Student: How does a binder grip helices crowded with long, flexible, positively charged arginines? That is the problem at this site on a DUF3263 domain-containing protein from Actinomycetes.

The target sequence is: MQAAQPLPPEEPGRTSTPAAELSDRDRRILRFEQGWWRHPGAKEEAIRAEFGLSSTRYYQILNRLIDSDAALITDPMLVRRLRRLREQRRAARSGRRDRNEE

The starting minibinder is: DLEEILEHKDEVLEMASKVDKDLAELLKDLFDAIEKYKKNEGNEEKQEKAIKEIRELREDLLEEYGFDINGMSGSEAIEELKKDIQEFKKQ

Predicted complex (target, then binder):
Amino acid sequence: MQAAQPLPPEEPGRTSTPAAELSDRDRRILRFEQGWWRHPGAKEEAIRAEFGLSSTRYYQILNRLIDSDAALITDPMLVRRLRRLREQRRAARSGRRDRNEE
Amino acid sequence: DLEEILEHKDEVLEMASKVDKDLAELLKDLFDAIEKYKKNEGNEEKQEKAIKEIRELREDLLEEYGFDINGMSGSEAIEELKKDIQEFKKQ
């Protein structure tokens, strides 16, 4: 992979312009999420080694990435899975709140 | 130790609400579960249920936002949460 630093994003376009392409880092993050991790500590270490990011910064980027149209177009099965997992965690929290009201 | 976390919850929740609504909601659920644990001293069943909720919410915090407060004292956890919220706010 000959990725240097990606170019800065261009100014925001409007609807008739194709969506911005994913950066090299964004593509690497999607590939990284296709793997599995034995436990959270191993993932945190791998994130720092691969991207030079804290877990907090990585997940900020990931959350924006999986909500983007560009990521959905690039790998729709992965993006839909990640969105579903996030929604499942949120639904479980809401279900607990409802039970605790009793 | 848990008392320290609850003393600072309003500040943490205000910081989170300015950054991410779902994060603030998650942290509110976490603080509510901690309060249930403390309020139910002597009721083993309710305390065990609260511990399970706390554990699950900490896992969600780690897996959804990368915030890891495992093994921290109450004051350490509060400082870590503030640091993580500020880092998450950055681009």
């Amino acid at each position: 992979m000959q990725a240097a630093q990606p170019l800065p994003p261009e100014e925001p376009g409007r609807t008739s312009t194709p969506a911005a392409e994913l950066s090299d880092r964004d593509r690497r993050i999607l590939r990284f999420e296709q793997g599995w991790w034995r436990h959270p500590g191993a993932k945190e270490e791998a994130i720092r080694a691969e991207f030079g990011l804290s877990s907090t910064r990585y997940y900020q980027i990931l959350n924006r990435l999986i909500d983007s149209d560009a990521a959905l177009i690039t790998d729709p099965m992965l993006v839909r899975r990640l969105r579903r997992l996030r929604e499942q965690r949120r639904a479980a929290r809401s279900g607990r709140r409802d039970r605790n009201e009793e | 130790d848990l008392e320290e976390i609850l003393e600072h919850k309003d500040e943490v929740l205000e910081m989170a609400s300015k950054v991410d609504k779902d994060l603030a909601e998650l942290l509110k659920d976490l603080f509510d579960a901690i309060e249930k644990y403390k309020k139910n001293e002597g009721n083993e069943e309710k305390q065990e249920k609260a511990i399970k909720e706390i554990r699950e919410l900490r896992e969600d915090l780690l897996e959804e936002y990368g915030f890891d407060i495992n093994g921290m004292s109450g004051s350490e956890a509060i400082e870590e949460l503030k640091k993580d919220i500020q880092e998450f706010k950055k681009q």

Tutor: Arginine offers both a charged tip to pair with and a hydrocarbon stem to lie against. Every structure and outcome here is computed, and nothing is measured. Each round mutates the template, the best binder so far.

Student: What does G66A/N70K do? In a binder loop, Gly66 grazes target Ser55, Thr56 and Tyr59, while Asn70 has no steady partner.

Tutor: It scores above the start and becomes the template. Ala66 rests against target Tyr59 and Gln60, and Lys70 brushes target Glu44. The pose shifts, bringing binder Glu59 onto target Pro40 and binder Leu62 onto target Ser55 and Tyr59, while binder Glu56, Phe67 and Phe88 lose contacts. The added methyl may improve the fit, but neither mutation is tested alone.

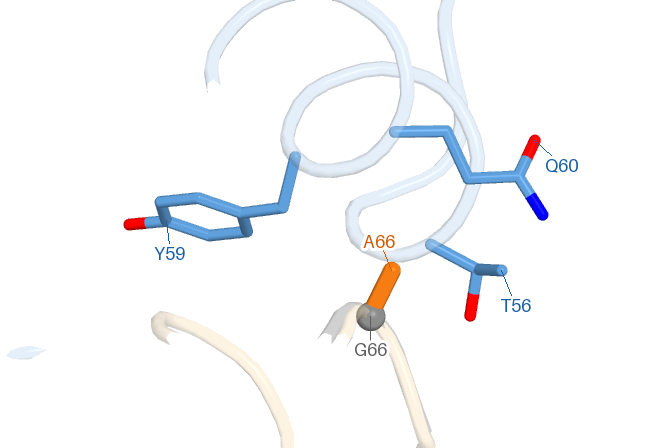
G66A by target Thr56, Tyr59 and Gln60, with the old binder overlaid on the new pose (old side chain gray, new orange, target blue). In every panel, a dashed line is a polar contact in that particular model; only those that persist from model to model count as bonds in the text.

Student: And D60W/K70N? Binder Asp60 forms a salt bridge with target Arg93, and Lys70 brushes target Glu44.

Tutor: Predicted binding is far weaker, with no reliable pose, so the template stays. Trading a charge pair for a bulky ring is a likely cost, though the reversion at 70 may contribute.

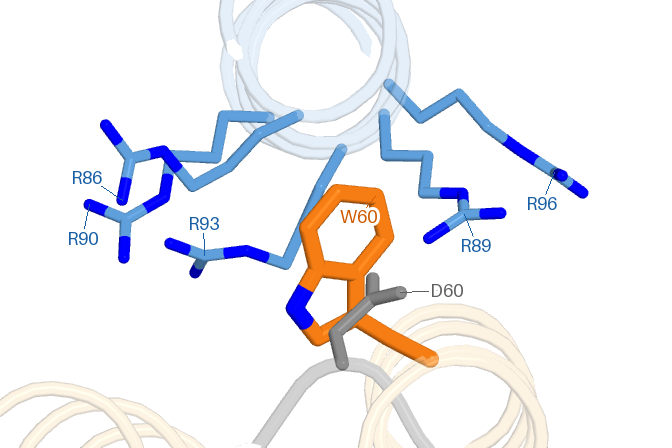
D60W near target Arg89, Arg93 and Arg96.

Student: What about E53L/E64R? Binder Glu53 hydrogen-bonds to target Asn100. Glu64 pairs with target Arg89, Arg90 and Arg93, and also contacts Arg86 and Asn63 there.

Tutor: This scores far below the template and cannot be placed confidently. An arginine among arginines probably meets repulsion, although both mutations could matter.

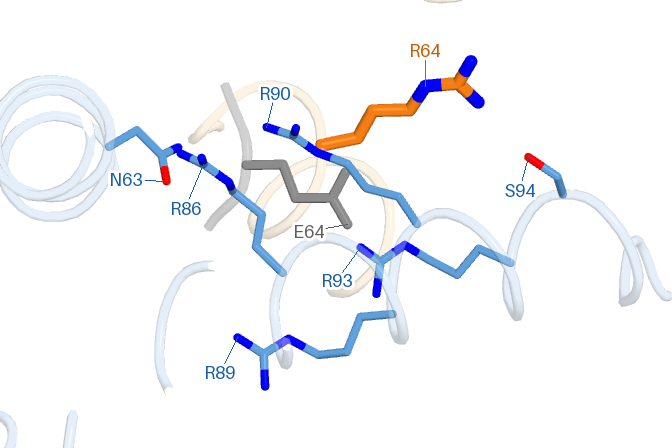
E64R amid target Arg86, Arg89, Arg90 and Arg93.

Student: Binder Glu59 lies against target Pro40. How does E59P fare?

Tutor: Far below the template, with an uncertain pose. Proline may distort the binder's third helix, or the glutamate itself may be needed.

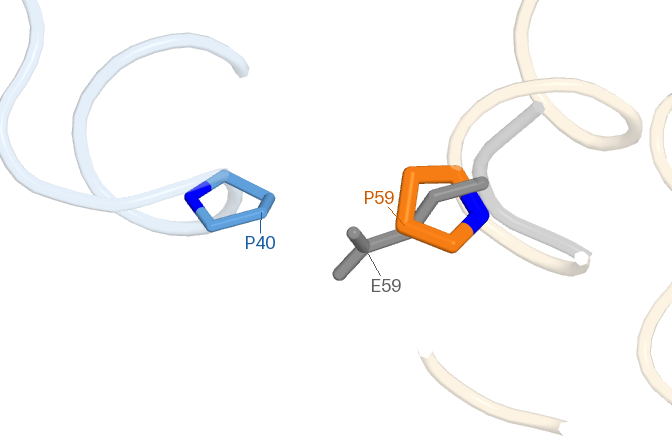
E59P by target Pro40, overlaid on the earlier pose.

Student: In L26V/E56K, binder Leu26 starts against target Arg93, and Glu56 just reaches target Arg96. What happens?

Tutor: Predicted binding is much weaker, and no clear arrangement emerges. Valine may be too short for the arginine stem, and lysine adds unwelcome positive charge, but their effects cannot be separated.

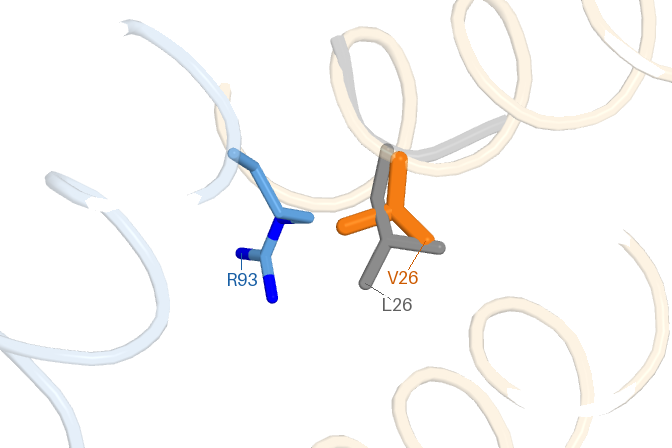
L26V by target Arg93, overlaid on the earlier pose.

Student: What of E63G? Binder Glu63 leans on target Tyr59, pairs with target Arg89 and makes a backbone hydrogen bond to target Asn63.

Tutor: It scores far below the template, without a dependable pose. Glycine presumably loses the side-chain packing and loosens the helix.

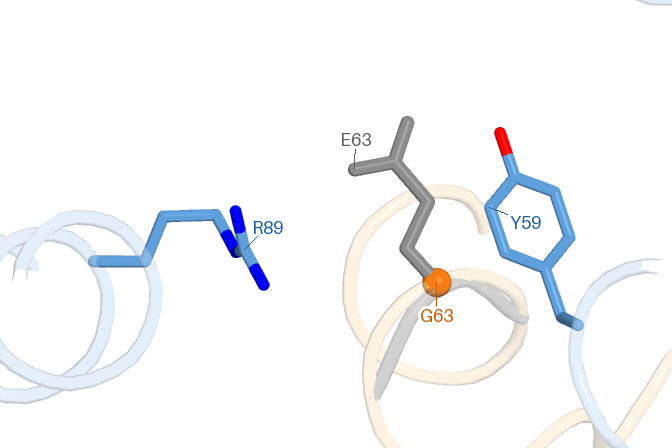
E63G by target Tyr59 and Arg89, overlaid on the earlier pose.

Student: E25Q/L62F/E63Q changes that glutamate too. Binder Glu25 pairs with target Arg97, and Leu62 sits on target Ser55 and Tyr59. The result?

Tutor: Much weaker predicted binding, with the placement unresolved. Two negative charges go and phenylalanine may crowd the leucine's spot, but no single mutation can be blamed.

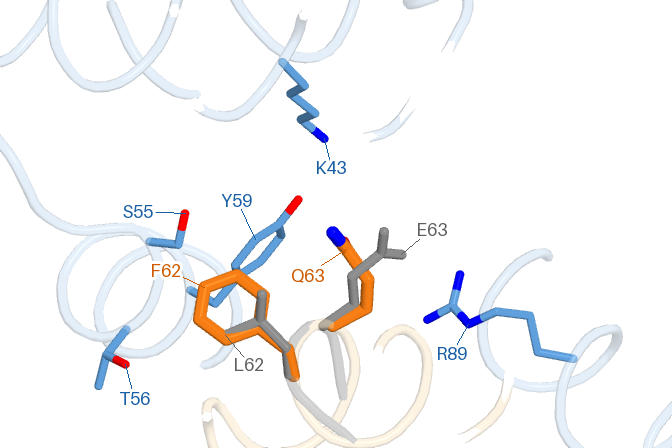
E63Q and L62F near target Ser55, Tyr59 and Arg89, overlaid on the earlier pose.

Student: And D1G/E63K/Y65T? Binder Asp1 has no steady contact, Glu63 pairs with target Arg89, and Tyr65 skims target Asn63 and Arg90.

Tutor: The trio scores far below the template and yields no trustworthy pose. Lysine facing target Arg89 is one plausible cause.

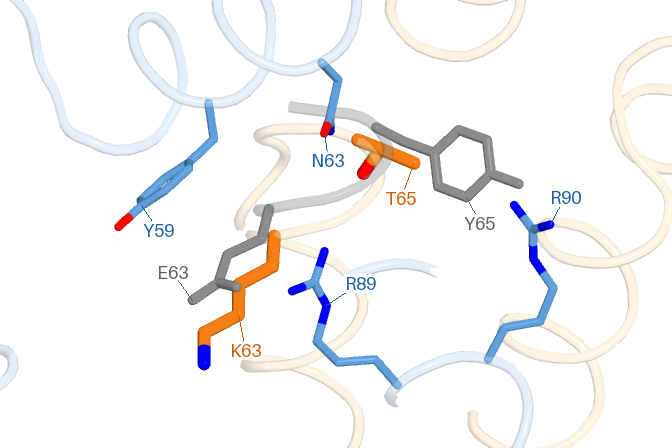
E63K and Y65T near target Tyr59, Asn63, Arg89 and Arg90.

Student: Binder Lys36, in the second helix, only grazes target Asn100. What does K36R bring?

Tutor: Stronger predicted binding, so it joins the template. Arg36 has no lasting target contact, which leaves the gain unexplained.

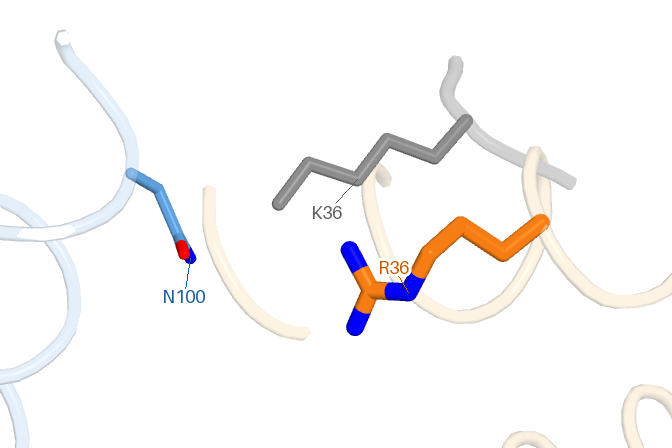
K36R near target Asn100.

Student: What about E63D/E64R? Both binder glutamates pair with target Arg89, and Glu64 also with target Arg93.

Tutor: It scores far below the new template, with no settled pose. Both variants carrying E64R fare badly, consistent with repulsion, though the shorter aspartate may also lose packing.

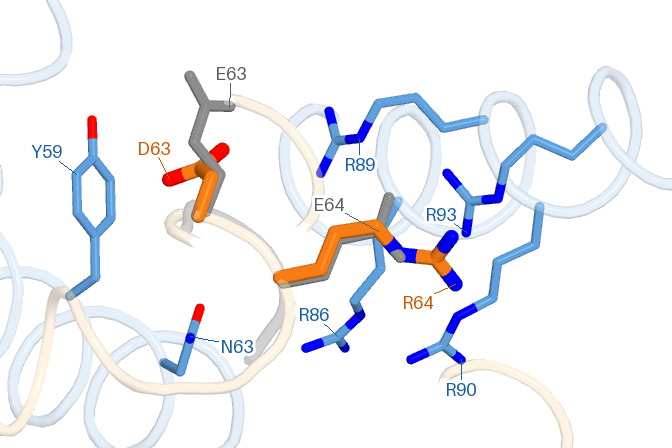
E63D and E64R near target Tyr59, Arg89 and Arg93, overlaid on the earlier pose.

Student: L26R/E59L replaces the binder residues resting on target Arg93 and Pro40, respectively. How does it compare?

Tutor: Predicted binding is far weaker, and the pose is doubtful. Arg26 probably repels the target's arginines, and losing binder Glu59 may add to the cost.

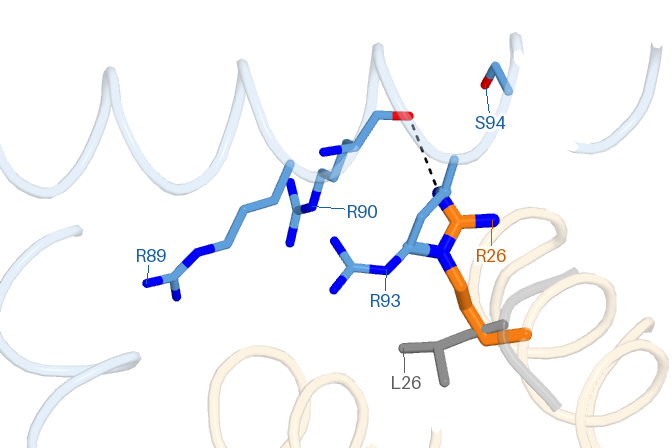
L26R near target Arg89, Arg90 and Arg93.

Student: And L62T, where the binder's leucine covers target Ser55 and Tyr59?

Tutor: That scores far below the template. Thr62 hardly reaches either residue, suggesting that this patch needs a larger nonpolar side chain.

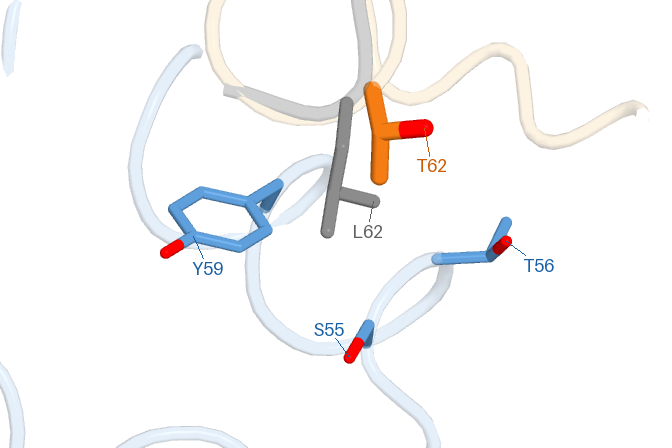
L62T beside target Ser55, Thr56 and Tyr59.

Student: What does L26I do to the binder's contact with target Arg93?

Tutor: Predicted binding is weaker, so leucine stays. Ile26 still lies on that arginine, and binder Asp60 now rests against it too. The contacts don't explain the drop; perhaps branching near the backbone suits this helix less.

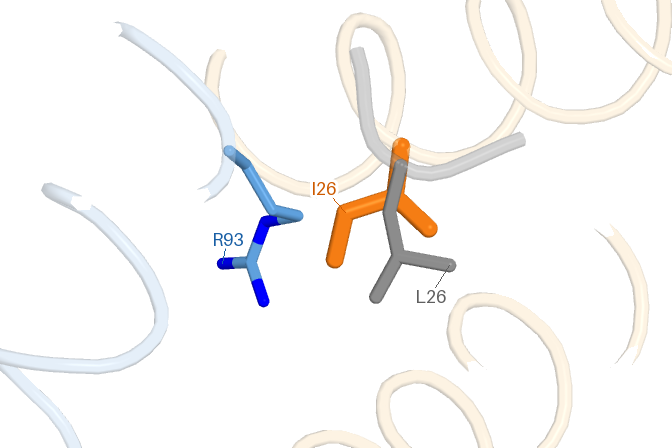
L26I beside target Arg93.

Student: Binder Glu25 now only brushes target Arg97. How does E25P do?

Tutor: It lands far below the template, with no convincing pose. Proline lacks the backbone hydrogen a helix uses, so it may disturb the second helix and neighboring binder Leu26.

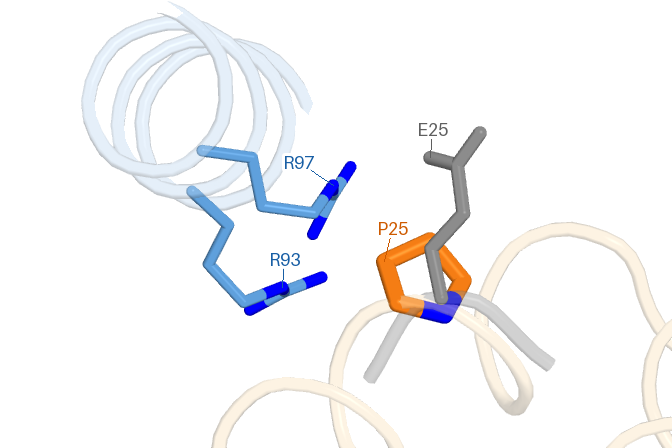
E25P near target Arg93 and Arg97, overlaid on the earlier pose.

Student: What about E59Y, at the binder glutamate touching target Pro40?

Tutor: Predicted binding is much weaker, and the placement is unclear. Proline, tyrosine and, in a pair, leucine all fare badly here, so the negative charge may matter, although no salt bridge shows why.

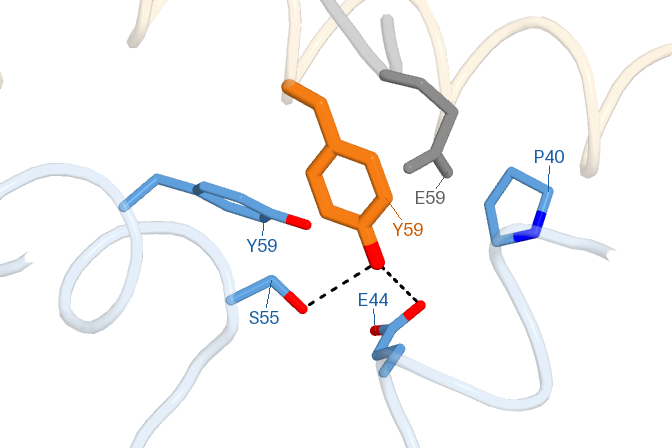
E59Y near target Pro40, Glu44, Ser55 and Tyr59.

Student: And Y65F/D68S? Binder Tyr65 lightly touches target Asn63 and Arg90, as the loop's Asp68 does target Ser55 and Thr56.

Tutor: The pair scores far below the template, lacking a reliable pose. Such faint contacts don't account for so large a loss.

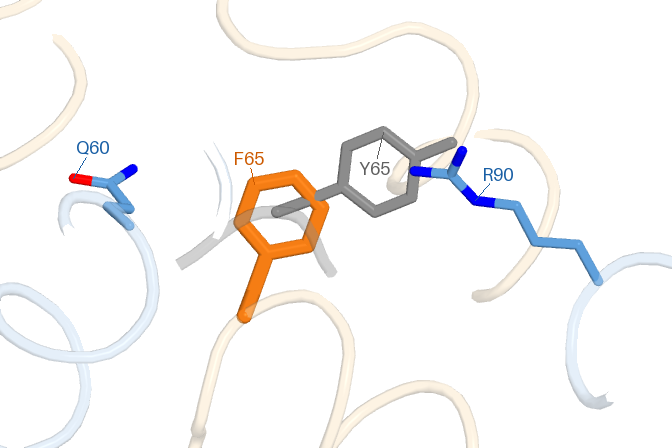
Y65F near target Gln60 and Arg90.

Student: What happens with D22T/E63I/E87D? Binder Asp22 pairs with target Arg90, Glu63 contacts target Tyr59, Asn63 and Arg89, and Glu87 has no steady partner.

Tutor: It scores above the template and replaces it. Thr22 rests on target Arg90, and Ile63 lies against target Tyr59 and Arg89, keeping the backbone hydrogen bond. Binder Asp87 stays unengaged, while Ala66 gains target Thr56. Two salt bridges disappear, so packing may compensate, though no mutation earns the credit alone.

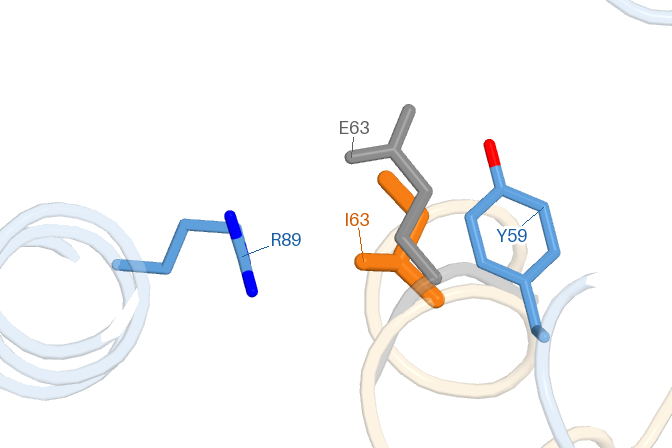
E63I beside target Tyr59 and Arg89.

Student: Which design is best overall?

Tutor: That one, carrying D22T/K36R/E63I/G66A/N70K/E87D. It scores far above the start, and its interface is confidently predicted.

Its sequence is: DLEEILEHKDEVLEMASKVDKTLAELLKDLFDAIERYKKNEGNEEKQEKAIKEIRELREDLLIEYAFDIKGMSGSEAIEELKKDIQDFKKQ

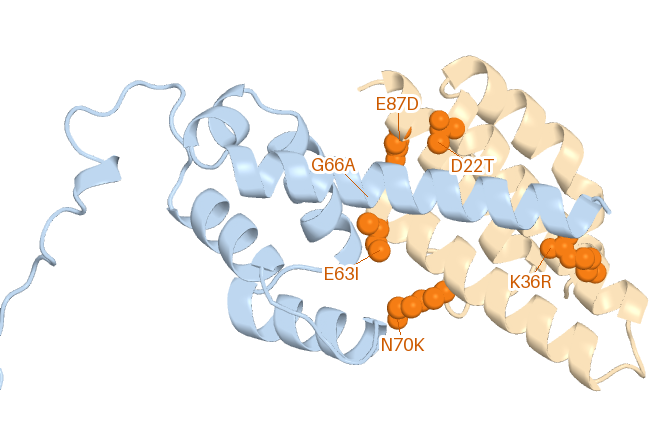
The final complex, with the target pale blue, the binder pale orange and mutated side chains as orange spheres.

Student: So what does this target want from a binder?

Tutor: The predictions favor acids around well-fitted nonpolar side chains. Binder Asp29, Glu56, Asp60 and Glu64 pair with the target's row of Arg89, Arg93, Arg96 and Arg97, while binder Lys70 pairs with target Glu44. Binder Leu62, Ile63 and the small Ala66 gather around target Tyr59. Leucine at binder position 26 suits target Arg93, and glutamate at binder position 59 is preferred beside target Pro40. Binder position 63 appears to need packing more than charge.

They disfavor positive charges facing the arginines, proline or glycine at the helical positions tried, and a small polar replacement for binder Leu62.